Engineer: The target is an anti-sigma factor antagonist from Nocardiopsis, possibly just one domain of it: MNHQFGHRGNAKNAPVRTRAWSAVRPASPTPRARPDYAGVAMPDLTILSTLHDTGRVLALNGEIDMATEQRFQEAVTEALTTQPHGRVVLDCADLRFIDSSGLRVLIRAHKTAREQQAVLAIAAPVHRILQTLRVTSLDTRIPVFTTVAEALSAPQMR

The starting design is a 64-residue minibinder: EEEESEEEREERKRREIEFFEYLIMVLVRFLEYLIETGGDDELIEQLRKFLEYLRVKLEEAKSQ

Here is the predicted structure of the unmutated complex.
Amino acid sequence: MNHQFGHRGNAKNAPVRTRAWSAVRPASPTPRARPDYAGVAMPDLTILSTLHDTGRVLALNGEIDMATEQRFQEAVTEALTTQPHGRVVLDCADLRFIDSSGLRVLIRAHKTAREQQAVLAIAAPVHRILQTLRVTSLDTRIPVFTTVAEALSAPQMR
Amino acid sequence: EEEESEEEREERKRREIEFFEYLIMVLVRFLEYLIETGGDDELIEQLRKFLEYLRVKLEEAKSQ
């Protein structure tokens, strides 16, 4: 329950890239696990959409890559379409992997959200996901929060 | 108290190499996408610099 991080949730934590690159390091990498048998490629991405008073949360479980990109794109597009001027939060707590296929969906979704005056936010990325967002600078375009609750309640920052 | 053993240090270094290789792969594919779709030139230039940084870090890790 305690993330040792809630320690500075205010004024000085502007979403700037002030973190040193020396903090970028692997966490505990279980390889992408599924040495899939039989080629029944278990689509290793499950998305649960939940409507909250302050926005819609897409809980992402699994991996986003070329095999699951379309499912991710369809879910994000639908969420943005049903939340004009609203807030869509990508809950990444159980997202274990994202590659360039997923990143292009994110940048397109960001552009769509801006066009609709909506907010797209990312919550609870694990270390690998957070570092991927940082390396690709998507964390400077899409706000990233430690928890879903923070992402749902953040002031609109345009 | 006791720092990590030499075996633990070597394992951490291997994971570090794998992590940088992963990030480089993701970044290269993302750059290809942005260039192909006429993406933001400022972002493309920034990512090229990140890619160079990662390549240097990878070489440093391999040279140890």

How does it sit on the target?

Analyst: It has no position that can be trusted. Every structure and binding outcome we discuss is a prediction from modeled complexes, and none is measured.

Engineer: The first candidate is E18R/L47N, with one replacement in each of the binder's two helices and no earlier contacts to go by. What is the expected outcome?

Analyst: Much improved binding is predicted, so both carry forward. N47, on helix 2, packs against target T136 and hydrogen-bonds to its backbone, while R18 finds no lasting partner. The amide may fix the binder's position as leucine cannot, though the two effects aren't separated.

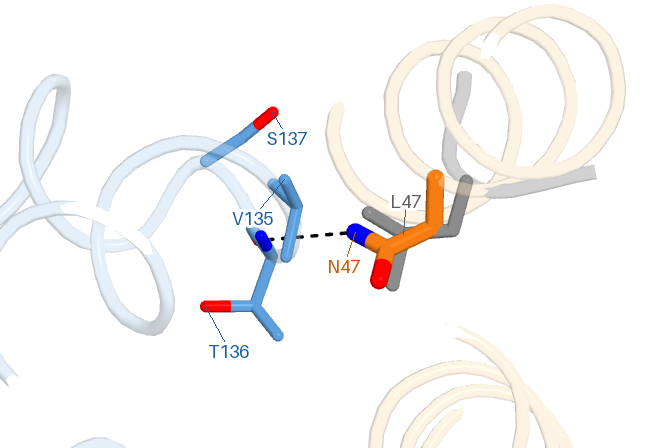
L47N beside target V135, T136 and S137, with the old side chain gray, the new one orange and target residues blue. Throughout, dashed lines are the polar contacts of just the one model drawn; some don't hold up in repeat predictions, and the text doesn't count them.

Engineer: Binder L43, on helix 2, rests against target S137 and R141. Good or bad for predicted binding: L43S?

Analyst: Very bad, by prediction, so leucine stays. The binder no longer settles into a reliable position. Serine is probably too small and polar to replace leucine's packing.

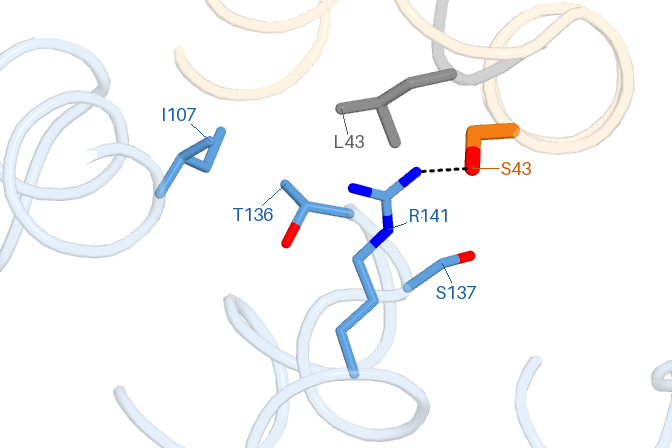
L43S with target I107, T136, S137 and R141.

Engineer: On helix 1, F20 grazes target V24, and F30 lies against target L103, R104, I107, T136 and L138. Tell me plainly whether F20M/F30Y helps or harms.

Analyst: It harms predicted binding greatly and is dropped. The binder shifts, neither new residue holds a contact, and binder Y33 loses its hydrogen bond to target R108. Burying a hydroxyl in that largely nonpolar patch may be costly, but F20M could contribute.

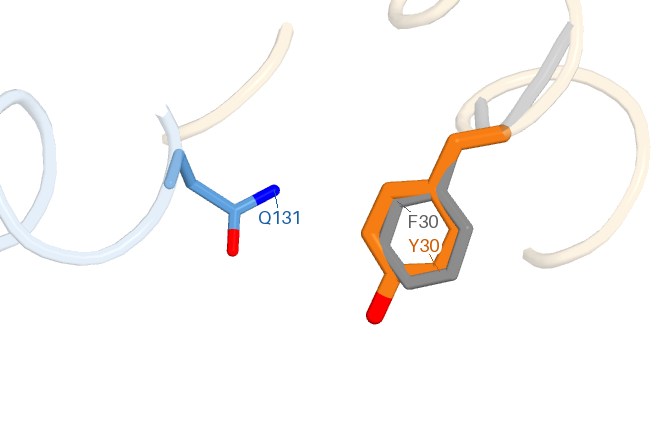
F30Y with target Q131, the earlier binder overlaid on the candidate's pose.

Engineer: Binder F19 contacts target R25, P26 and Q131, while E42 just reaches target R141. Would F19T/E42Q be expected to raise or lower binding?

Analyst: Neither; it would likely leave predicted binding unchanged, and it isn't kept. T19 only brushes Q131, and Q42 brushes R141. Binder L23 now packs against Q131, perhaps making up for the lost ring.

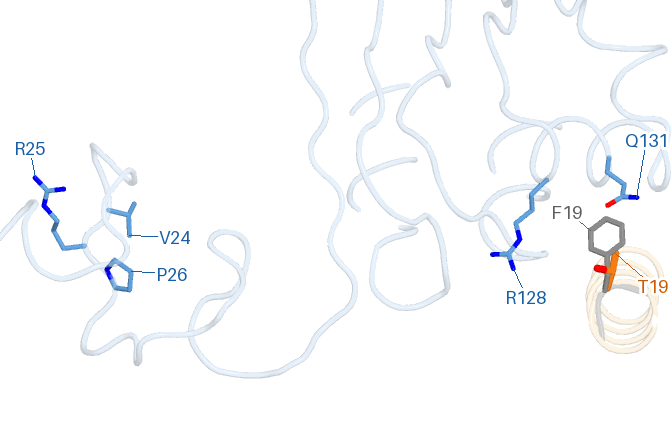
F19T with target V24, R25, P26, R128 and Q131.

Engineer: On helix 1, E16 skims target P26 and V26 sits against target D99. Is E16F/V26Q expected to bind worse than the best design so far?

Analyst: Yes, far worse in the prediction, so it is set aside. F16 has no stable contact. Q26 still meets D99 and adds hydrogen bonds to target S100, including its backbone, but the binder moves. Those bonds may not repay the cost of taking a polar group out of water, though either replacement could be responsible.

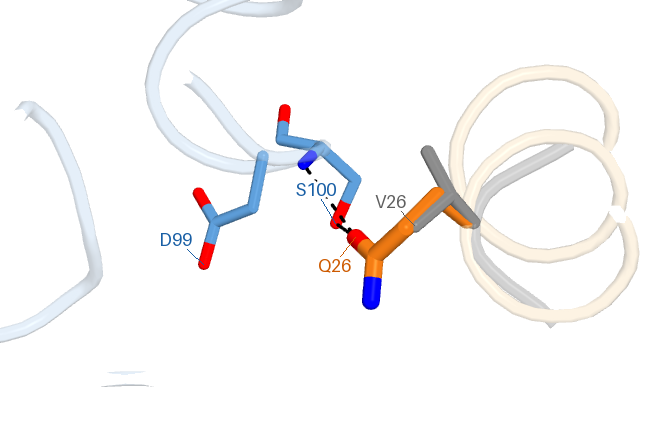
V26Q with target D99 and S100, the earlier binder overlaid on the candidate's pose.

Engineer: Binder F30 occupies the patch around target L103 and I107. A turn along, Y33 lies against target R104 and I107 and hydrogen-bonds to R108. Does F30A/Y33M disrupt association?

Analyst: Yes, predicted association is severely disrupted, and neither is kept. No dependable placement remains. Removing two neighboring rings probably strips too much packing surface from helix 1.

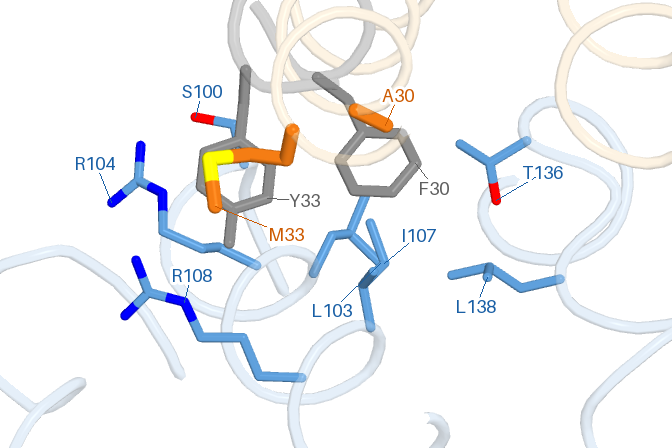
F30A/Y33M with target L103, R104, I107, R108, T136 and L138.

Engineer: At that same patch, what is the expected outcome of F30L alone?

Analyst: Improved binding is expected, making this the best design so far. L30 keeps target L103, I107 and T136 but gives up R104 and L138. The binder shifts, losing V26's contact with target D99 and N47's hydrogen bond. The contacts don't explain the gain; perhaps a smaller nonpolar side chain lets the helix seat more comfortably.

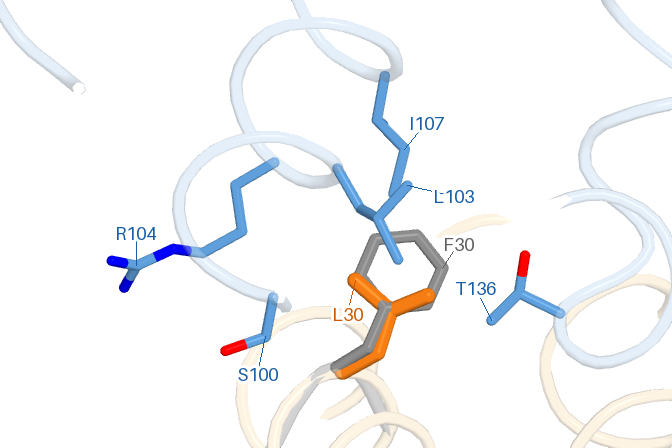
F30L with target L103, R104, I107 and T136, the earlier binder overlaid on the candidate's pose.

Engineer: Binder Y33 still touches target R104 and I107 and hydrogen-bonds to R108. Good or bad for predicted binding: Y33F?

Analyst: Neither good nor bad, as modeled, so tyrosine stays. F33 packs against all three, and binder R29 picks up target S100. The ring seems to matter more than its hydroxyl.

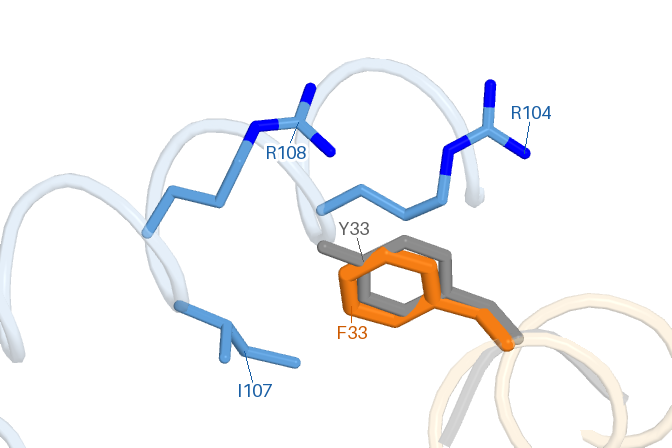
Y33F with target R104, I107 and R108.

Engineer: R15, on helix 1, has no regular partner, and Q46, on helix 2, leans on target S137. Does R15D/Q46M help or harm?

Analyst: It helps predicted binding, and both carry forward. D15 lightly touches target R128, M46 keeps S137, and binder Y22 trades R128 for target T132. Aspartate may relieve charge repulsion near that arginine, and methionine may be easier to bury than glutamine. Either could supply the gain.

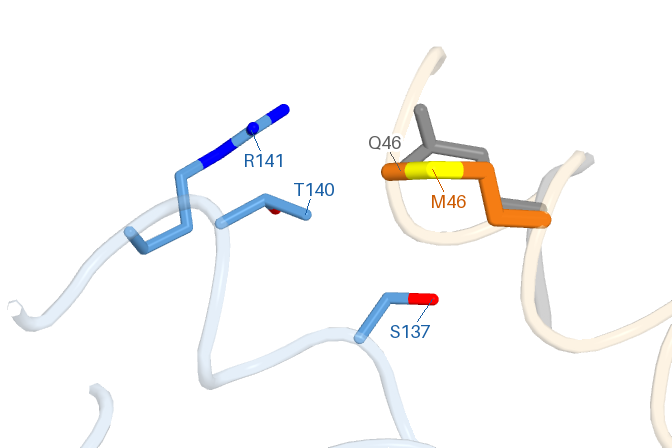
Q46M with target S137, T140 and R141, the earlier binder overlaid on the candidate's pose.

Engineer: Binder M46 now rests on target S137, while E8, early in helix 1, holds no contact. Would E8D/M46Y be expected to raise or lower binding?

Analyst: It is predicted to lower it sharply, so it is dropped. D8 stays unengaged and Y46 still meets S137, but the binder shifts and its L30 leaves target L103. The bulky ring may push the helices out of place, although aspartate also tends to weaken a helix.

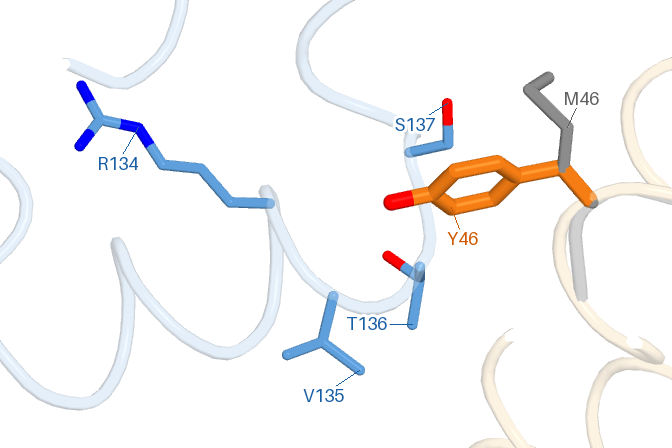
M46Y with target R134, V135, T136 and S137, the earlier binder overlaid on the candidate's pose.

Engineer: R29, on helix 1, lies against target S100. Is E8D/R29I predicted to bind worse than the best design so far?

Analyst: Yes, it is expected to be far worse, and it isn't kept. The binder has no convincing placement. Branched, nonpolar isoleucine may suit that serine poorly, but E8D appears in this candidate and the previous one, so it can't be cleared.

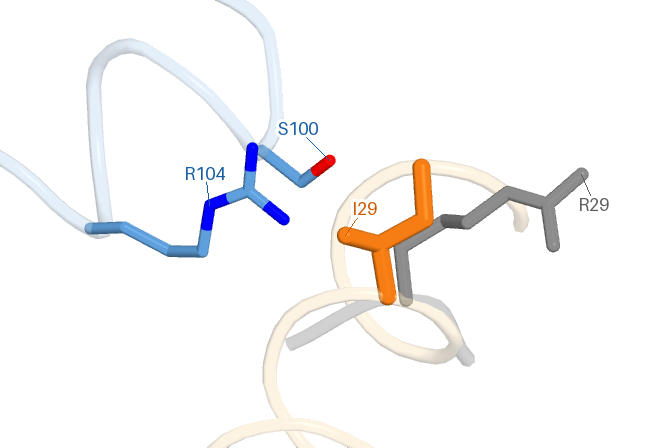
R29I with target S100 and R104, the candidate overlaid on the earlier design's pose.

Engineer: L23 on helix 1 touches target T132 and V135, and F50 on helix 2 also covers V135. Does L23S/F50L disrupt association?

Analyst: Yes, strongly in the prediction, so both old residues stay. S23 only grazes V135, and L50 skims it along with target R134 and S137. The binder moves and regains N47's hydrogen bond, but its F19, Y22 and L27 lose target R128, T132 and V135, respectively. Shrinking both side chains probably loosens the nonpolar cover around V135.

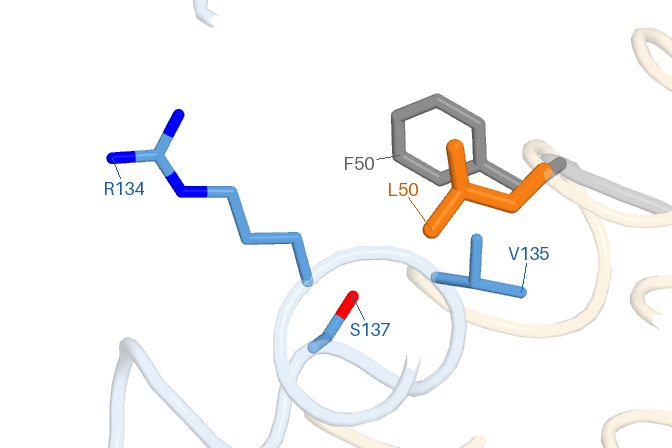
F50L with target R134, V135 and S137, the earlier binder overlaid on the candidate's pose.

Engineer: Binder E16 now has no consistent contact, and L30 sits among target L103, I107 and T136. What is the expected outcome of E16Q/L30K?

Analyst: Greatly diminished binding is predicted, so it is set aside. No reliable pose survives. The likelier cause is lysine's charge entering a nonpolar patch, though E16Q comes with it.

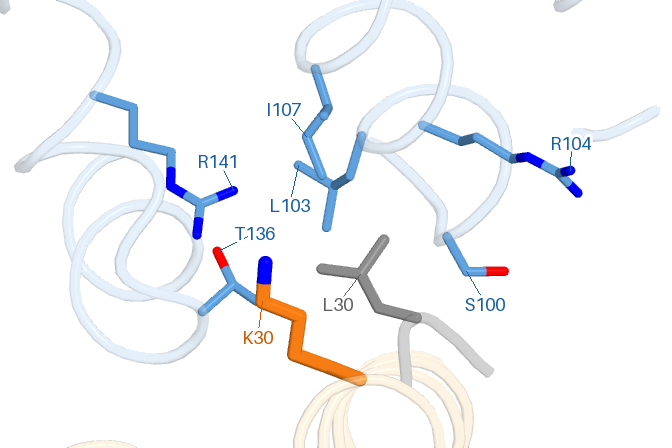
L30K with target L103, R104, I107 and T136.

Engineer: Binder Y22 packs against target F97 and T132, with hydrogen bonds to T132 and the backbone of I98. Binder R29 touches target S100. Good or bad for modeled binding: Y22F/R29H?

Analyst: Good, by prediction, and it becomes the best design so far. F22 lies against target F97 and D99 without either hydrogen bond, and H29 only brushes S100. Losing the hydroxyl may free the ring to fit better, but histidine's share is unknown.

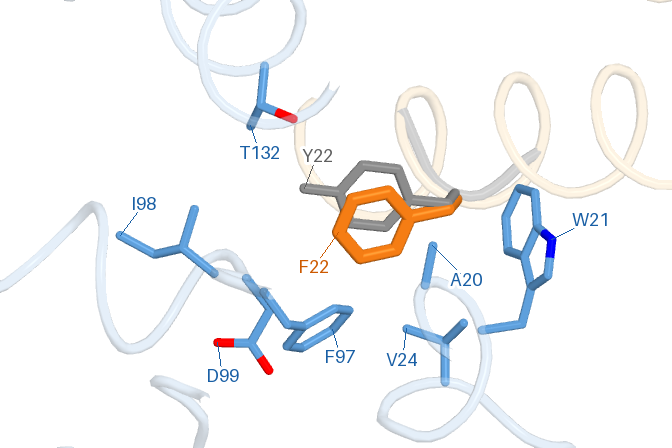
Y22F with target F97, I98, D99 and T132, the earlier binder overlaid on the candidate's pose.

Engineer: Binder L23 now rests on target T132, and F50 on target V135. Tell me plainly whether L23V/F50L helps or harms.

Analyst: It harms modeled binding considerably and is dropped. Both new residues contact V135, but binder L27 loses it, while binder V26 and L43 gain target S100 and R141, respectively. Those contacts don't readily explain so large a fall. The smaller side chains may fit less snugly, and F50L is never separated from a replacement at 23.

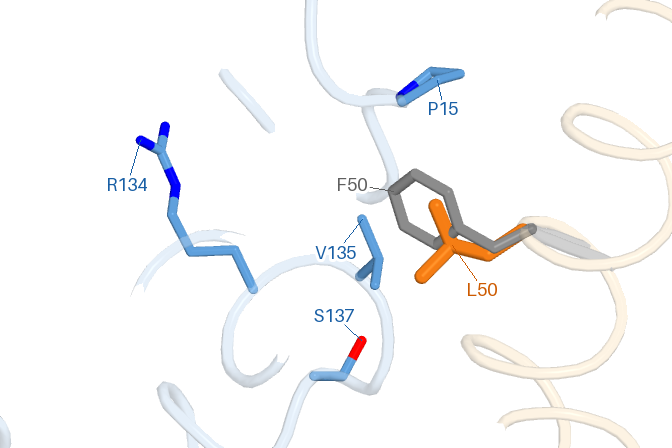
F50L with target R134, V135 and S137, the earlier binder overlaid on the candidate's pose.

Engineer: E11, on helix 1, has no lasting contact, and Y33 retains target R104, I107 and its hydrogen bond to R108. Would E11R/Y33F be expected to raise or lower binding?

Analyst: Neither, by prediction, so it isn't kept. The binder shifts, R11 remains unengaged, and F33 packs against the same three residues. Again the hydroxyl looks dispensable.

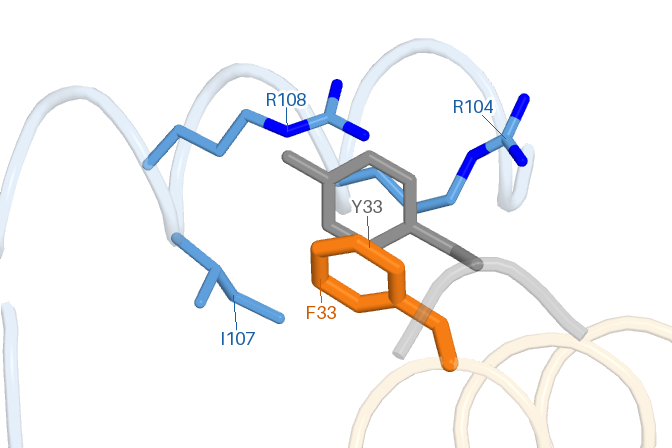
Y33F beside target R104, I107 and R108.

Engineer: Which design is best overall?

Analyst: The one carrying R15D/E18R/Y22F/R29H/F30L/Q46M/L47N. It has a confidently modeled interface and is predicted to bind far better than the start: EEEESEEEREERKRDEIRFFEFLIMVLVHLLEYLIETGGDDELIEMNRKFLEYLRVKLEEAKSQ

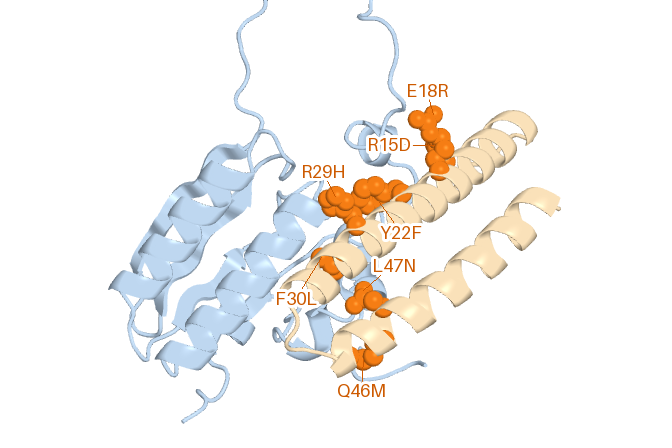
The whole final complex, with the target pale blue, the binder pale orange and side chains that differ from the start as orange spheres.

Engineer: What does this target want from a binder?

Analyst: The predictions favor a mostly nonpolar face across two helices. On helix 1, leucine at 30 is preferred to phenylalanine against target L103, I107 and T136, with binder L34 also reaching I107. Position 33 takes tyrosine or phenylalanine against target R104, I107 and R108, and a ring at 22 meets target F97. Binder F19 touches target R128 and Q131 but appears more tolerant.

Binder L27, F50 and L54 gather around target V135, with L23 on nearby target T132. On helix 2, L43 and M46 cover target S137. Polar groups complete the interface: binder D40 and E42 form salt bridges with target R141, and N47 hydrogen-bonds to the backbone of target T136, though that bond comes and goes without tracking the outcomes.

The clearest thing to avoid is serine at 43. From paired replacements, and so less certainly, the predictions also disfavor lysine, tyrosine or alanine at 30, shrinking 23 and 50 together, glutamine at 26, and tyrosine at 46 or isoleucine at 29 alongside E8D. Overall, they appear to favor well-fitted nonpolar packing over extra hydrogen bonds.